Mutating an antibody against a heavy metal-associated domain protein

The target is a heavy metal-associated domain protein from the Terrabacteria group.

Target sequence: MSKLILEIDGMSCSNCVRHVEAALLDVDGVDVLEVEVGRAVVDTEVDEDTLRDALEEVGYELVSIED

Starting antibody Fv, numbered sequentially along each chain: VH: EVQLVESGGGLVQPGGSLRLSCAASGFTSSLYTMNWVRQAPGKGLEWVGEIYKGVNEETTHYAESVKGRFTISRDDSKNSLYLQMNSLKTEDTAVYYCARFLVLFLKRRSPEEYYDPWGQGTTVTVSS VL: DIVMTQTPLSLSVTPGQPASISCKSSQSLQLPLGKNLLNWVLQKPGQSPQRLIYEASNRDSGVPDRFSGSGSGTDFTLKISRVEAEDVGVYYCMQVYDLYTFGQGTKLEIK

Here is the predicted structure of the unmutated complex.
């Protein structure tokens, strides 16, 4: 499990935080530690493409990942 | 089975206070955003407010018509949601529903998370 | 606040005929990758409200396929291809983009 910082574009509405939180919580193997406007912190070994797909399913774009 | 049951409605004079309760069963309500919605006699639905539980912290938001007068809280040990209504006005006369709203559909949620349960409502009458 | 405007506010429909309800929002309900955060809710006489359509066009489980939702951005439509007696009630559009707002409601009656 690795702590990752996700930079997320498109989080401009009051409900955006809960959308991103729900999408990430729905991914097996992802511990969601923090979600705020523009970014999330997760603890996971799930690959970037899986995280990207989960966010895109709810309408948000993963910009970058930092360790 | 998922259920929401409101209680505590009644007749109250303008300027008075009333506390509504919503008992949840079949799911752990503290894991979800919970809402109050009201419907004045012969009128449409009006969202009142929410209590949101995120990974960070619990927050509340309110419609402008009730902000400063109404407070949403919950008691996790009782799986219950509350609406404290102060400084009541005749315009607050309505049936009050509690509800869980699923903002986005996510395929991997458990079956009990697929829909938006509403309670049956409790009636508040604010009259002199 | 996002304002939701429904038209018409009242419909009287002969059974078997189509019905159409328009909903307009004061600002876009569309997320950057295209999802529209607009639900349709029905309140049948004497009942609590129930969701019919989520994300503008997706029917909830158990909702008949004669119900269809369409639209994007600020303009949305609910259609009933053949109205049945059980469809009577008040239909609300509901934005779930910035907190929650209901339209005024459209009362559907059988004539």
């Amino acid at each position: 499990m690795s702590k990752l910082i996700l930079e997320i574009d498109g989080m401009s509405c009051s409900n955006c935080v809960r959308h991103v939180e729900a999408a990430l919580l729905d991914v097996d193997g992802v511990d969601v530690l923090e979600v705020e406007v523009g970014r999330a912190v997760v603890d996971t070994e799930v690959d970037e493409d899986t995280l990207r797909d989960a966010l895109e399913e709810v309408g948000y774009e993963l910009v970058s990942i930092e360790d | 089975e998922v259920q929401l049951v409101e209680s505590g409605g009644g007749l109250v004079q303008p300027g008075g206070s009333l506390r509504l309760s919503c008992a949840a069963s079949g799911f752990t309500s503290s894991l979800y955003t919970m809402n109050w919605v009201r419907q004045a006699p012969g009128k449409g639905l009006e969202w009142v407010g929410e209590i949101y539980k995120g990974v960070n912290e619990e927050t509340t938001h309110y419609a402008e018509s009730v902000k400063g007068r109404f407070t949403i809280s919950r008691d996790d040990s009782k799986n219950s949601l509350y609406l404290q209504m102060n400084s009541l006005k005749t315009e607050d006369t309505a049936v009050y529903y509690c509800a869980r709203f699923l903002v986005l559909f996510l395929k991997r949620r458990s079956p009990e998370e697929y829909y938006d349960p509403w309670g049956q409502g409790t009636t508040v009458t604010v009259s002199s | 606040d996002i304002v939701m405007t429904q038209t018409p506010l009242s419909l009287s429909v002969t059974p078997g005929q189509p019905a159409s309800i328009s909903c307009k929002s004061s600002q876009s309900l569309q997320l950057p990758l295209g999802k529209n955060l607009l639900n349709w809710v029905l309140q049948k006489p004497g009942q609590s409200p129930q969701r019919l359509i989520y994300e503008a066009s997706n029917r909830d489980s158990g909702v008949p396929d004669r119900f269809s939702g369409s639209g994007s951005g600020t303009d949305f439509t609910l259609k009933i291809s053949r109205v049945e007696a059980e469809d009577v009630g008040v239909y609300y559009c509901m934005q779930v983009y910035d907190l929650y707002t209901f339209g005024q409601g459209t009362k559907l009656e059988i004539k």

All structures and outcomes here are computed, not measured by experiment.

Candidate 1. Does heavy Y52F leave the target bound more firmly than the starting design does?

Prediction: No, about as firmly. This CDR-H2 ring still rests against target R18, and its lost hydrogen bond to target E21 seems dispensable. The start remains the working design.

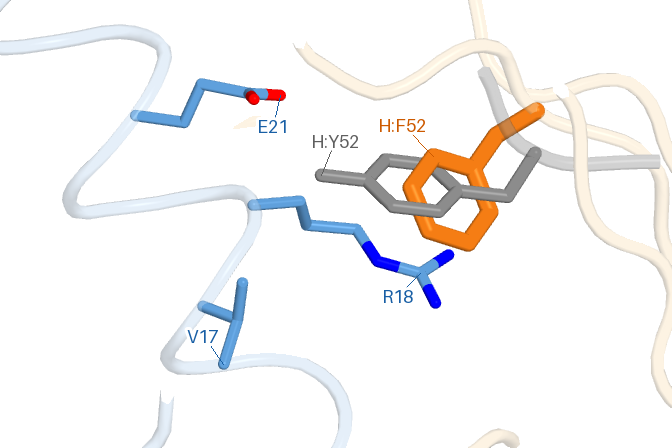
Heavy Y52F beside target R18 and E21, with the old side chain gray, the new one orange and target residues blue. Here and below, any dashes link polar atoms that lie close in one sampled model; only those that persist from model to model count as bonds in the text.

Candidate 2. Is the interaction likely to be reinforced by heavy R108E?

Prediction: No, likely left as is. The CDR-H3 arginine lies against target D26, while glutamate only grazes it, as like charges might. A few other contacts lapse without evident cost. The arginine stays.

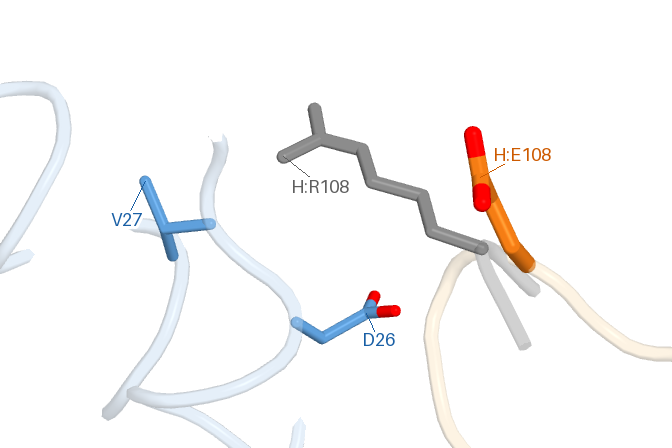
Heavy R108E near target D26 and V27.

Candidate 3. Do heavy Y52L and light L33N together strengthen, weaken or preserve binding?

Prediction: They weaken it. Beforehand, the tyrosine meets target R18 and E21, and the CDR-L1 leucine meets target E56 and G59. The candidate cannot be placed reliably, so contacts cannot explain the loss. Neither mutation is kept.

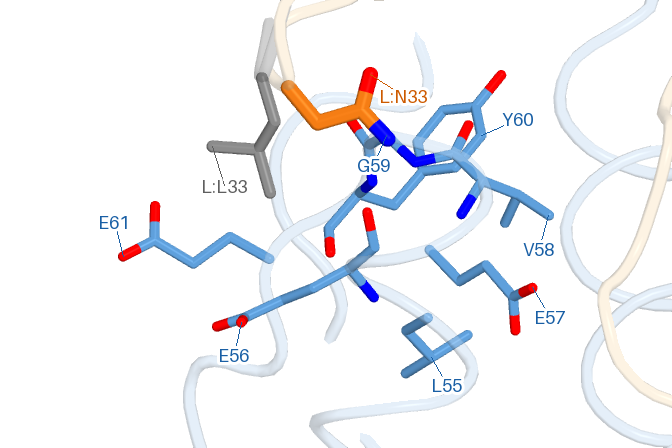
Light L33N, laid onto the earlier design's pose, near target E56, G59 and Y60.

Candidate 4. Is the target held more firmly with heavy V55I and heavy L104V?

Prediction: Yes, far more firmly. In CDR-H2, the longer isoleucine keeps target E21 and V32 and reaches the nonpolar target L25, giving up target L33, E34 and a backbone hydrogen bond to E21. Heavy N56 also loses its bond to target V35. In CDR-H3, valine covers target H19 and V58 as leucine does, and neighboring heavy V103 gains a backbone hydrogen bond to that histidine. Light Y97 now bonds backbone to backbone with target N15. A closer nonpolar fit may be responsible, but neither mutation can be credited alone. Both enter the working design.

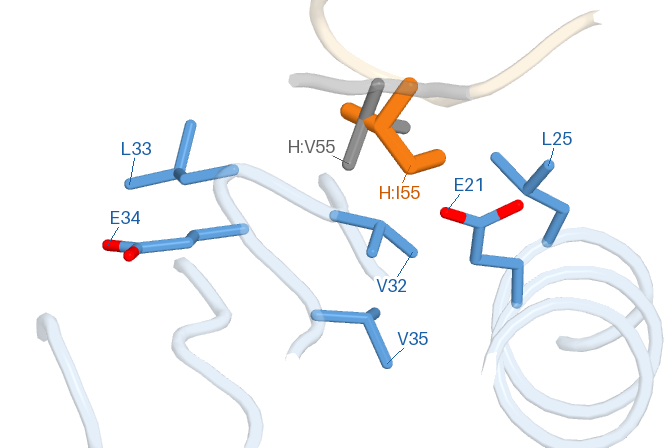
Heavy V55I among target E21, L25 and V32.

Candidate 5. Are heavy N56Y and heavy V104I likely to reinforce the interaction?

Prediction: No, they likely undermine it. The CDR-H2 tyrosine keeps a hydrogen bond to the backbone of target L33 and adds target E34, while isoleucine still meets target H19 and V58. However, heavy I55 leaves target L25 and light L37 leaves target H19, so added bulk may unsettle the fit. Both mutations are dropped.

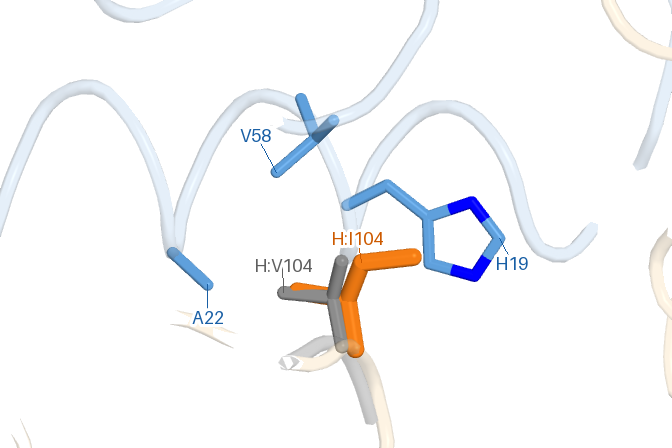
Heavy V104I beside target H19, A22 and V58.

Candidate 6. What is the best estimate for light L33D: stronger, weaker or unchanged binding?

Prediction: Weaker. Leucine lies along target E56, G59 and Y60, bonding to the glycine through its backbone. Aspartate instead hydrogen-bonds to target H19 and touches target V58 in a shifted pose, where heavy V103 and V104 lose contacts. A negative charge may be unwelcome near the acidic target E56. Leucine stays.

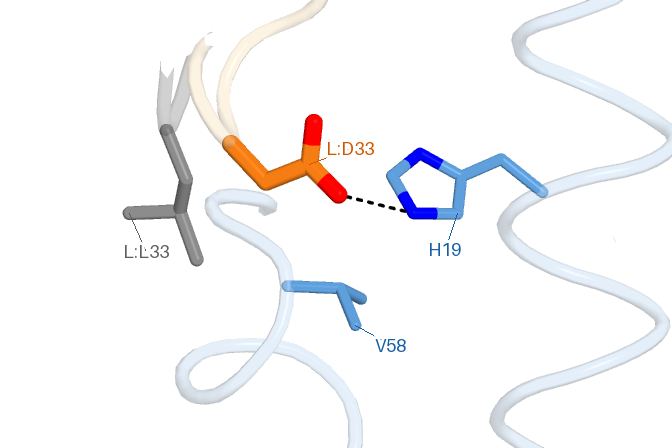
Light L33D near target H19 and V58, with the old binder laid onto the new pose.

Candidate 7. Does light Y97F give a firmer hold than the working design has?

Prediction: No, about the same. This CDR-L3 residue keeps its contact with target C13 and its backbone bond with target N15. The hydrogen bond to target S12 disappears, suggesting that the hydroxyl adds little. Tyrosine is retained.

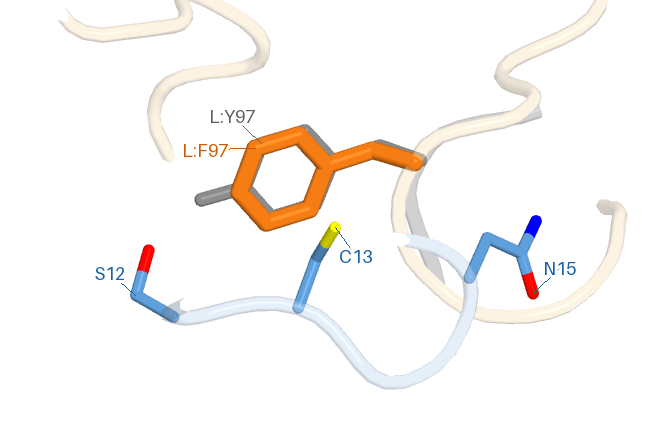
Light Y97F beside target S12, C13 and N15.

Candidate 8. Is heavy F105L likely to reinforce the interaction?

Prediction: No, it likely undermines it. The CDR-H3 phenylalanine only skims target E57 and V58, and leucine skims just the former, so direct contacts explain little. Heavy I55 gains target V35, while light Y97 loses its backbone bond with target N15. The ring, which perhaps supports the loop's shape, stays.

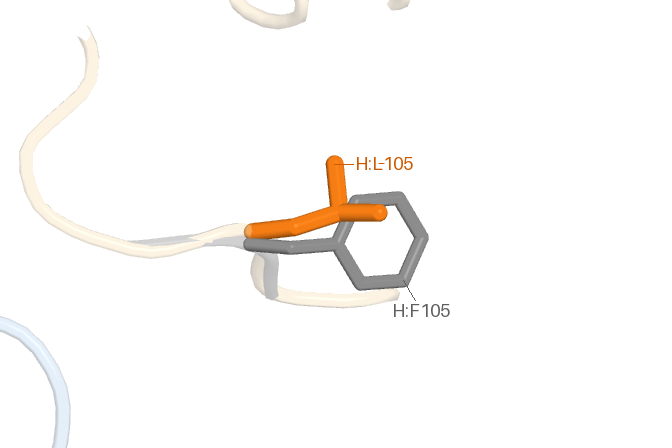
Heavy F105L, with no target residue close enough to draw.

Candidate 9. Would heavy Y52R strengthen, weaken or preserve binding?

Prediction: Weaken it, by this estimate. Arginine turns the hydrogen bond with target E21 into a salt bridge, but also sets a positive charge against target R18. Repulsion plausibly outweighs the gain, a problem that neither aromatic ring has. Tyrosine remains.

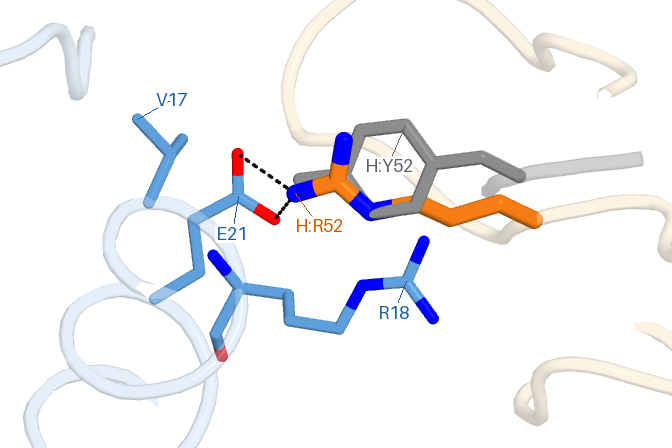
Heavy Y52R beside target R18 and E21.

Candidate 10. Does heavy I55R leave the target more firmly bound?

Prediction: No, less firmly. Arginine adds hydrogen bonds to the backbone of target V32 and L33 but abandons target L25, and light Y97 loses its backbone bond with target N15. New polar bonds apparently cannot replace the nonpolar fit of isoleucine, which is kept.

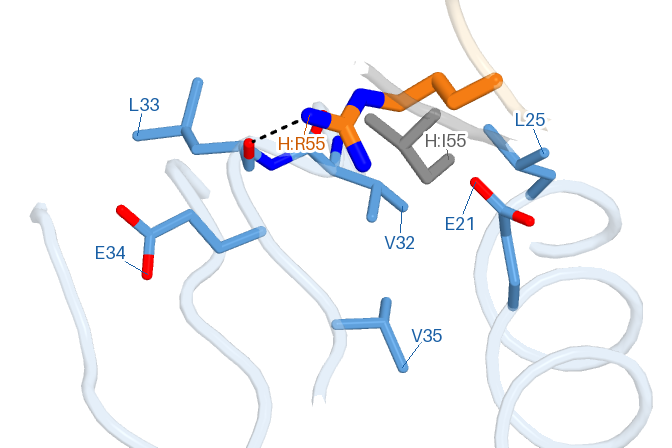
Heavy I55R among target E21, L25, V32 and L33.

Candidate 11. Is the interaction likely to be reinforced by light K35A?

Prediction: No, likely undermined. This CDR-L1 lysine hydrogen-bonds to the backbone of target E57 and leans on target V58. Alanine makes no lasting contact, probably because it lacks both the long carbon stem and the polar tip. Lysine stays.

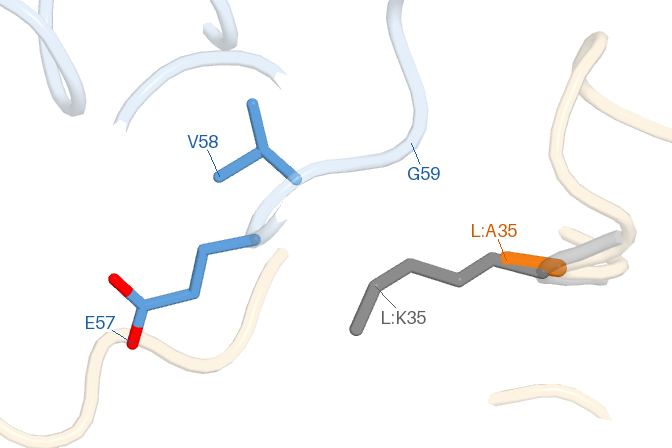
Light K35A near target E57, V58 and G59.

Candidate 12. Is binding strengthened, weakened or preserved by heavy E50N with light V96I?

Prediction: Weakened. In CDR-H2, neutral asparagine forfeits glutamate's salt bridge and scarcely reaches target R18. In CDR-L3, isoleucine keeps valine's backbone hydrogen bond to target N15. The missing charge pair is the likelier cause, though it is not tested alone and other contacts also shift. Neither mutation is carried forward.

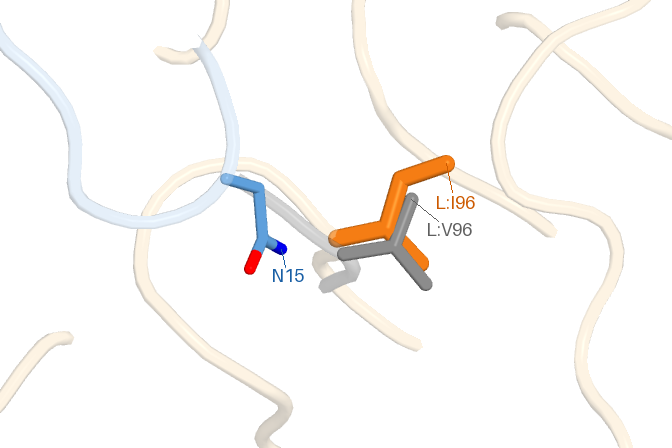
Light V96I beside target N15.

Candidate 13. With heavy G54H and light K35S, is the target bound more firmly?

Prediction: No, far less firmly. The CDR-H2 histidine presses against and hydrogen-bonds to target E21, which glycine hardly reaches. Despite new bonds elsewhere, heavy Y52 loses its bond to that glutamate and heavy I55 leaves target L25. Serine, like alanine, gives up lysine's hold on target E57 and V58. Crowding in CDR-H2 may compound that loss. Both are set aside.

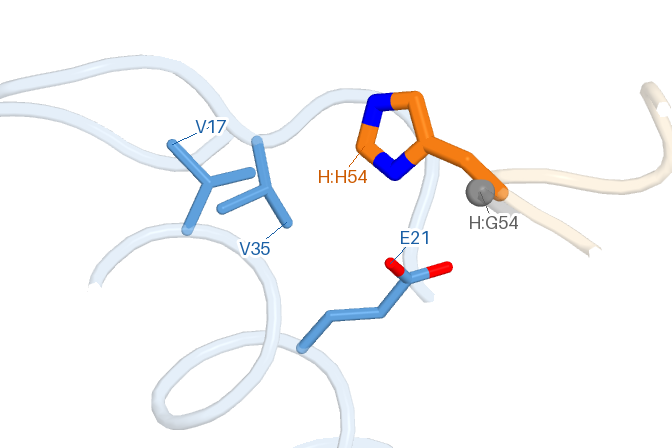
Heavy G54H near target V17, E21 and V35.

Candidate 14. Is heavy S30W likely to reinforce the interaction?

Prediction: Yes, it likely does. The CDR-H1 serine has no stable target contact, whereas tryptophan spreads over A22, L25 and D26 on a target helix. Its broad ring probably helps by burying more surface. Heavy I55 also gains a backbone hydrogen bond to target E21, and heavy K107 reaches target E57. The mutation joins the working design.

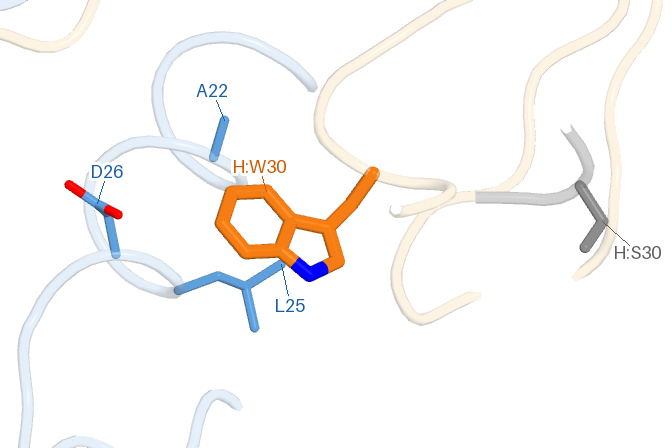
Heavy S30W near target A22, L25 and D26, with the old binder laid onto the new pose.

Candidate 15. Does light P32L strengthen, weaken or preserve binding?

Prediction: It strengthens it, by this estimate. The CDR-L1 proline touches target G10, and leucine extends that contact to target D9. The extra reach, or perhaps a freer backbone, seems to outweigh a lost hydrogen bond between light Y97 and target N15. The mutation is kept.

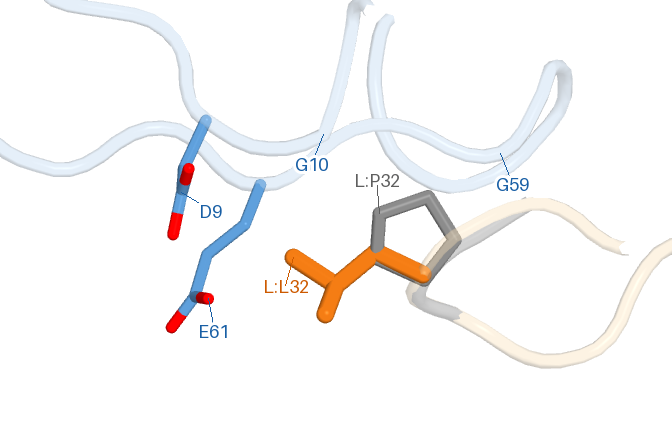
Light P32L beside target D9 and G10.

Candidate 16. Do light L31W and light Y100W leave the target more firmly bound?

Prediction: No, far less firmly. In CDR-L1, tryptophan trades leucine's contact with target Y60 for target C16 and H19, hydrogen-bonding to the histidine. In CDR-L3, tryptophan loses tyrosine's faint contact with target N15 and R18. Heavy W30 also comes away from target A22 and D26, suggesting that one or both larger rings displace the target. Neither is kept.

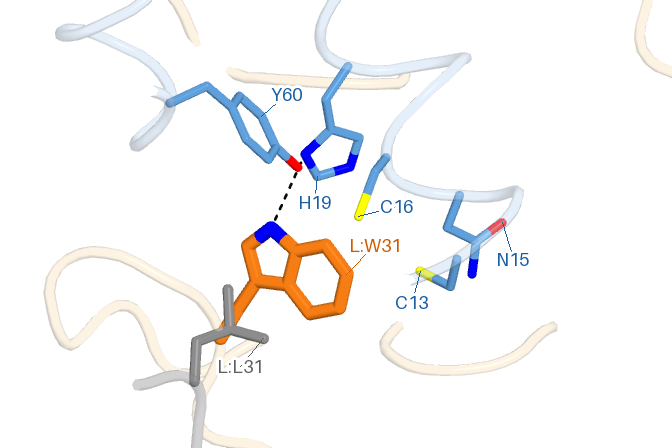
Light L31W near target C16, H19 and Y60, with the old binder laid onto the new pose.

The best design overall is candidate 15, which carries heavy S30W, V55I and L104V with light P32L and is predicted to bind far better than the start.

Final sequence: VH: EVQLVESGGGLVQPGGSLRLSCAASGFTSWLYTMNWVRQAPGKGLEWVGEIYKGINEETTHYAESVKGRFTISRDDSKNSLYLQMNSLKTEDTAVYYCARFLVVFLKRRSPEEYYDPWGQGTTVTVSS VL: DIVMTQTPLSLSVTPGQPASISCKSSQSLQLLLGKNLLNWVLQKPGQSPQRLIYEASNRDSGVPDRFSGSGSGTDFTLKISRVEAEDVGVYYCMQVYDLYTFGQGTKLEIK

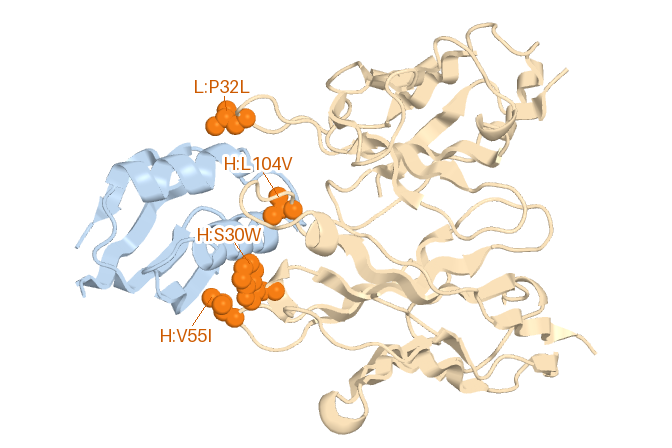
The final complex, with the target pale blue, the binder pale orange and side chains that differ from the start as orange spheres.

The predictions favor nonpolar coverage of the target's helices: a broad ring at heavy 30 over target A22, L25 and D26, isoleucine at heavy 55 against target L25 and V32, and, alongside that isoleucine, compact valine at heavy 104 against target H19 and V58. Around target R18 they favor an uncharged aromatic ring at heavy 52 and probably an acid at heavy 50. On the light chain they prefer leucines at 32 and 33 and lysine at 35, with the CDR-L3 backbone bonding to target N15.

They disfavor arginine at heavy 52 or 55, aspartate at light 33, a short side chain at light 35, and leucine in place of heavy F105. Added bulk at heavy 54, 56 and 104 or light 31 and 100 is also suspect, though it appears only in paired mutations. Throughout, the predictions favor extending a close fit over adding polar bonds that disturb it.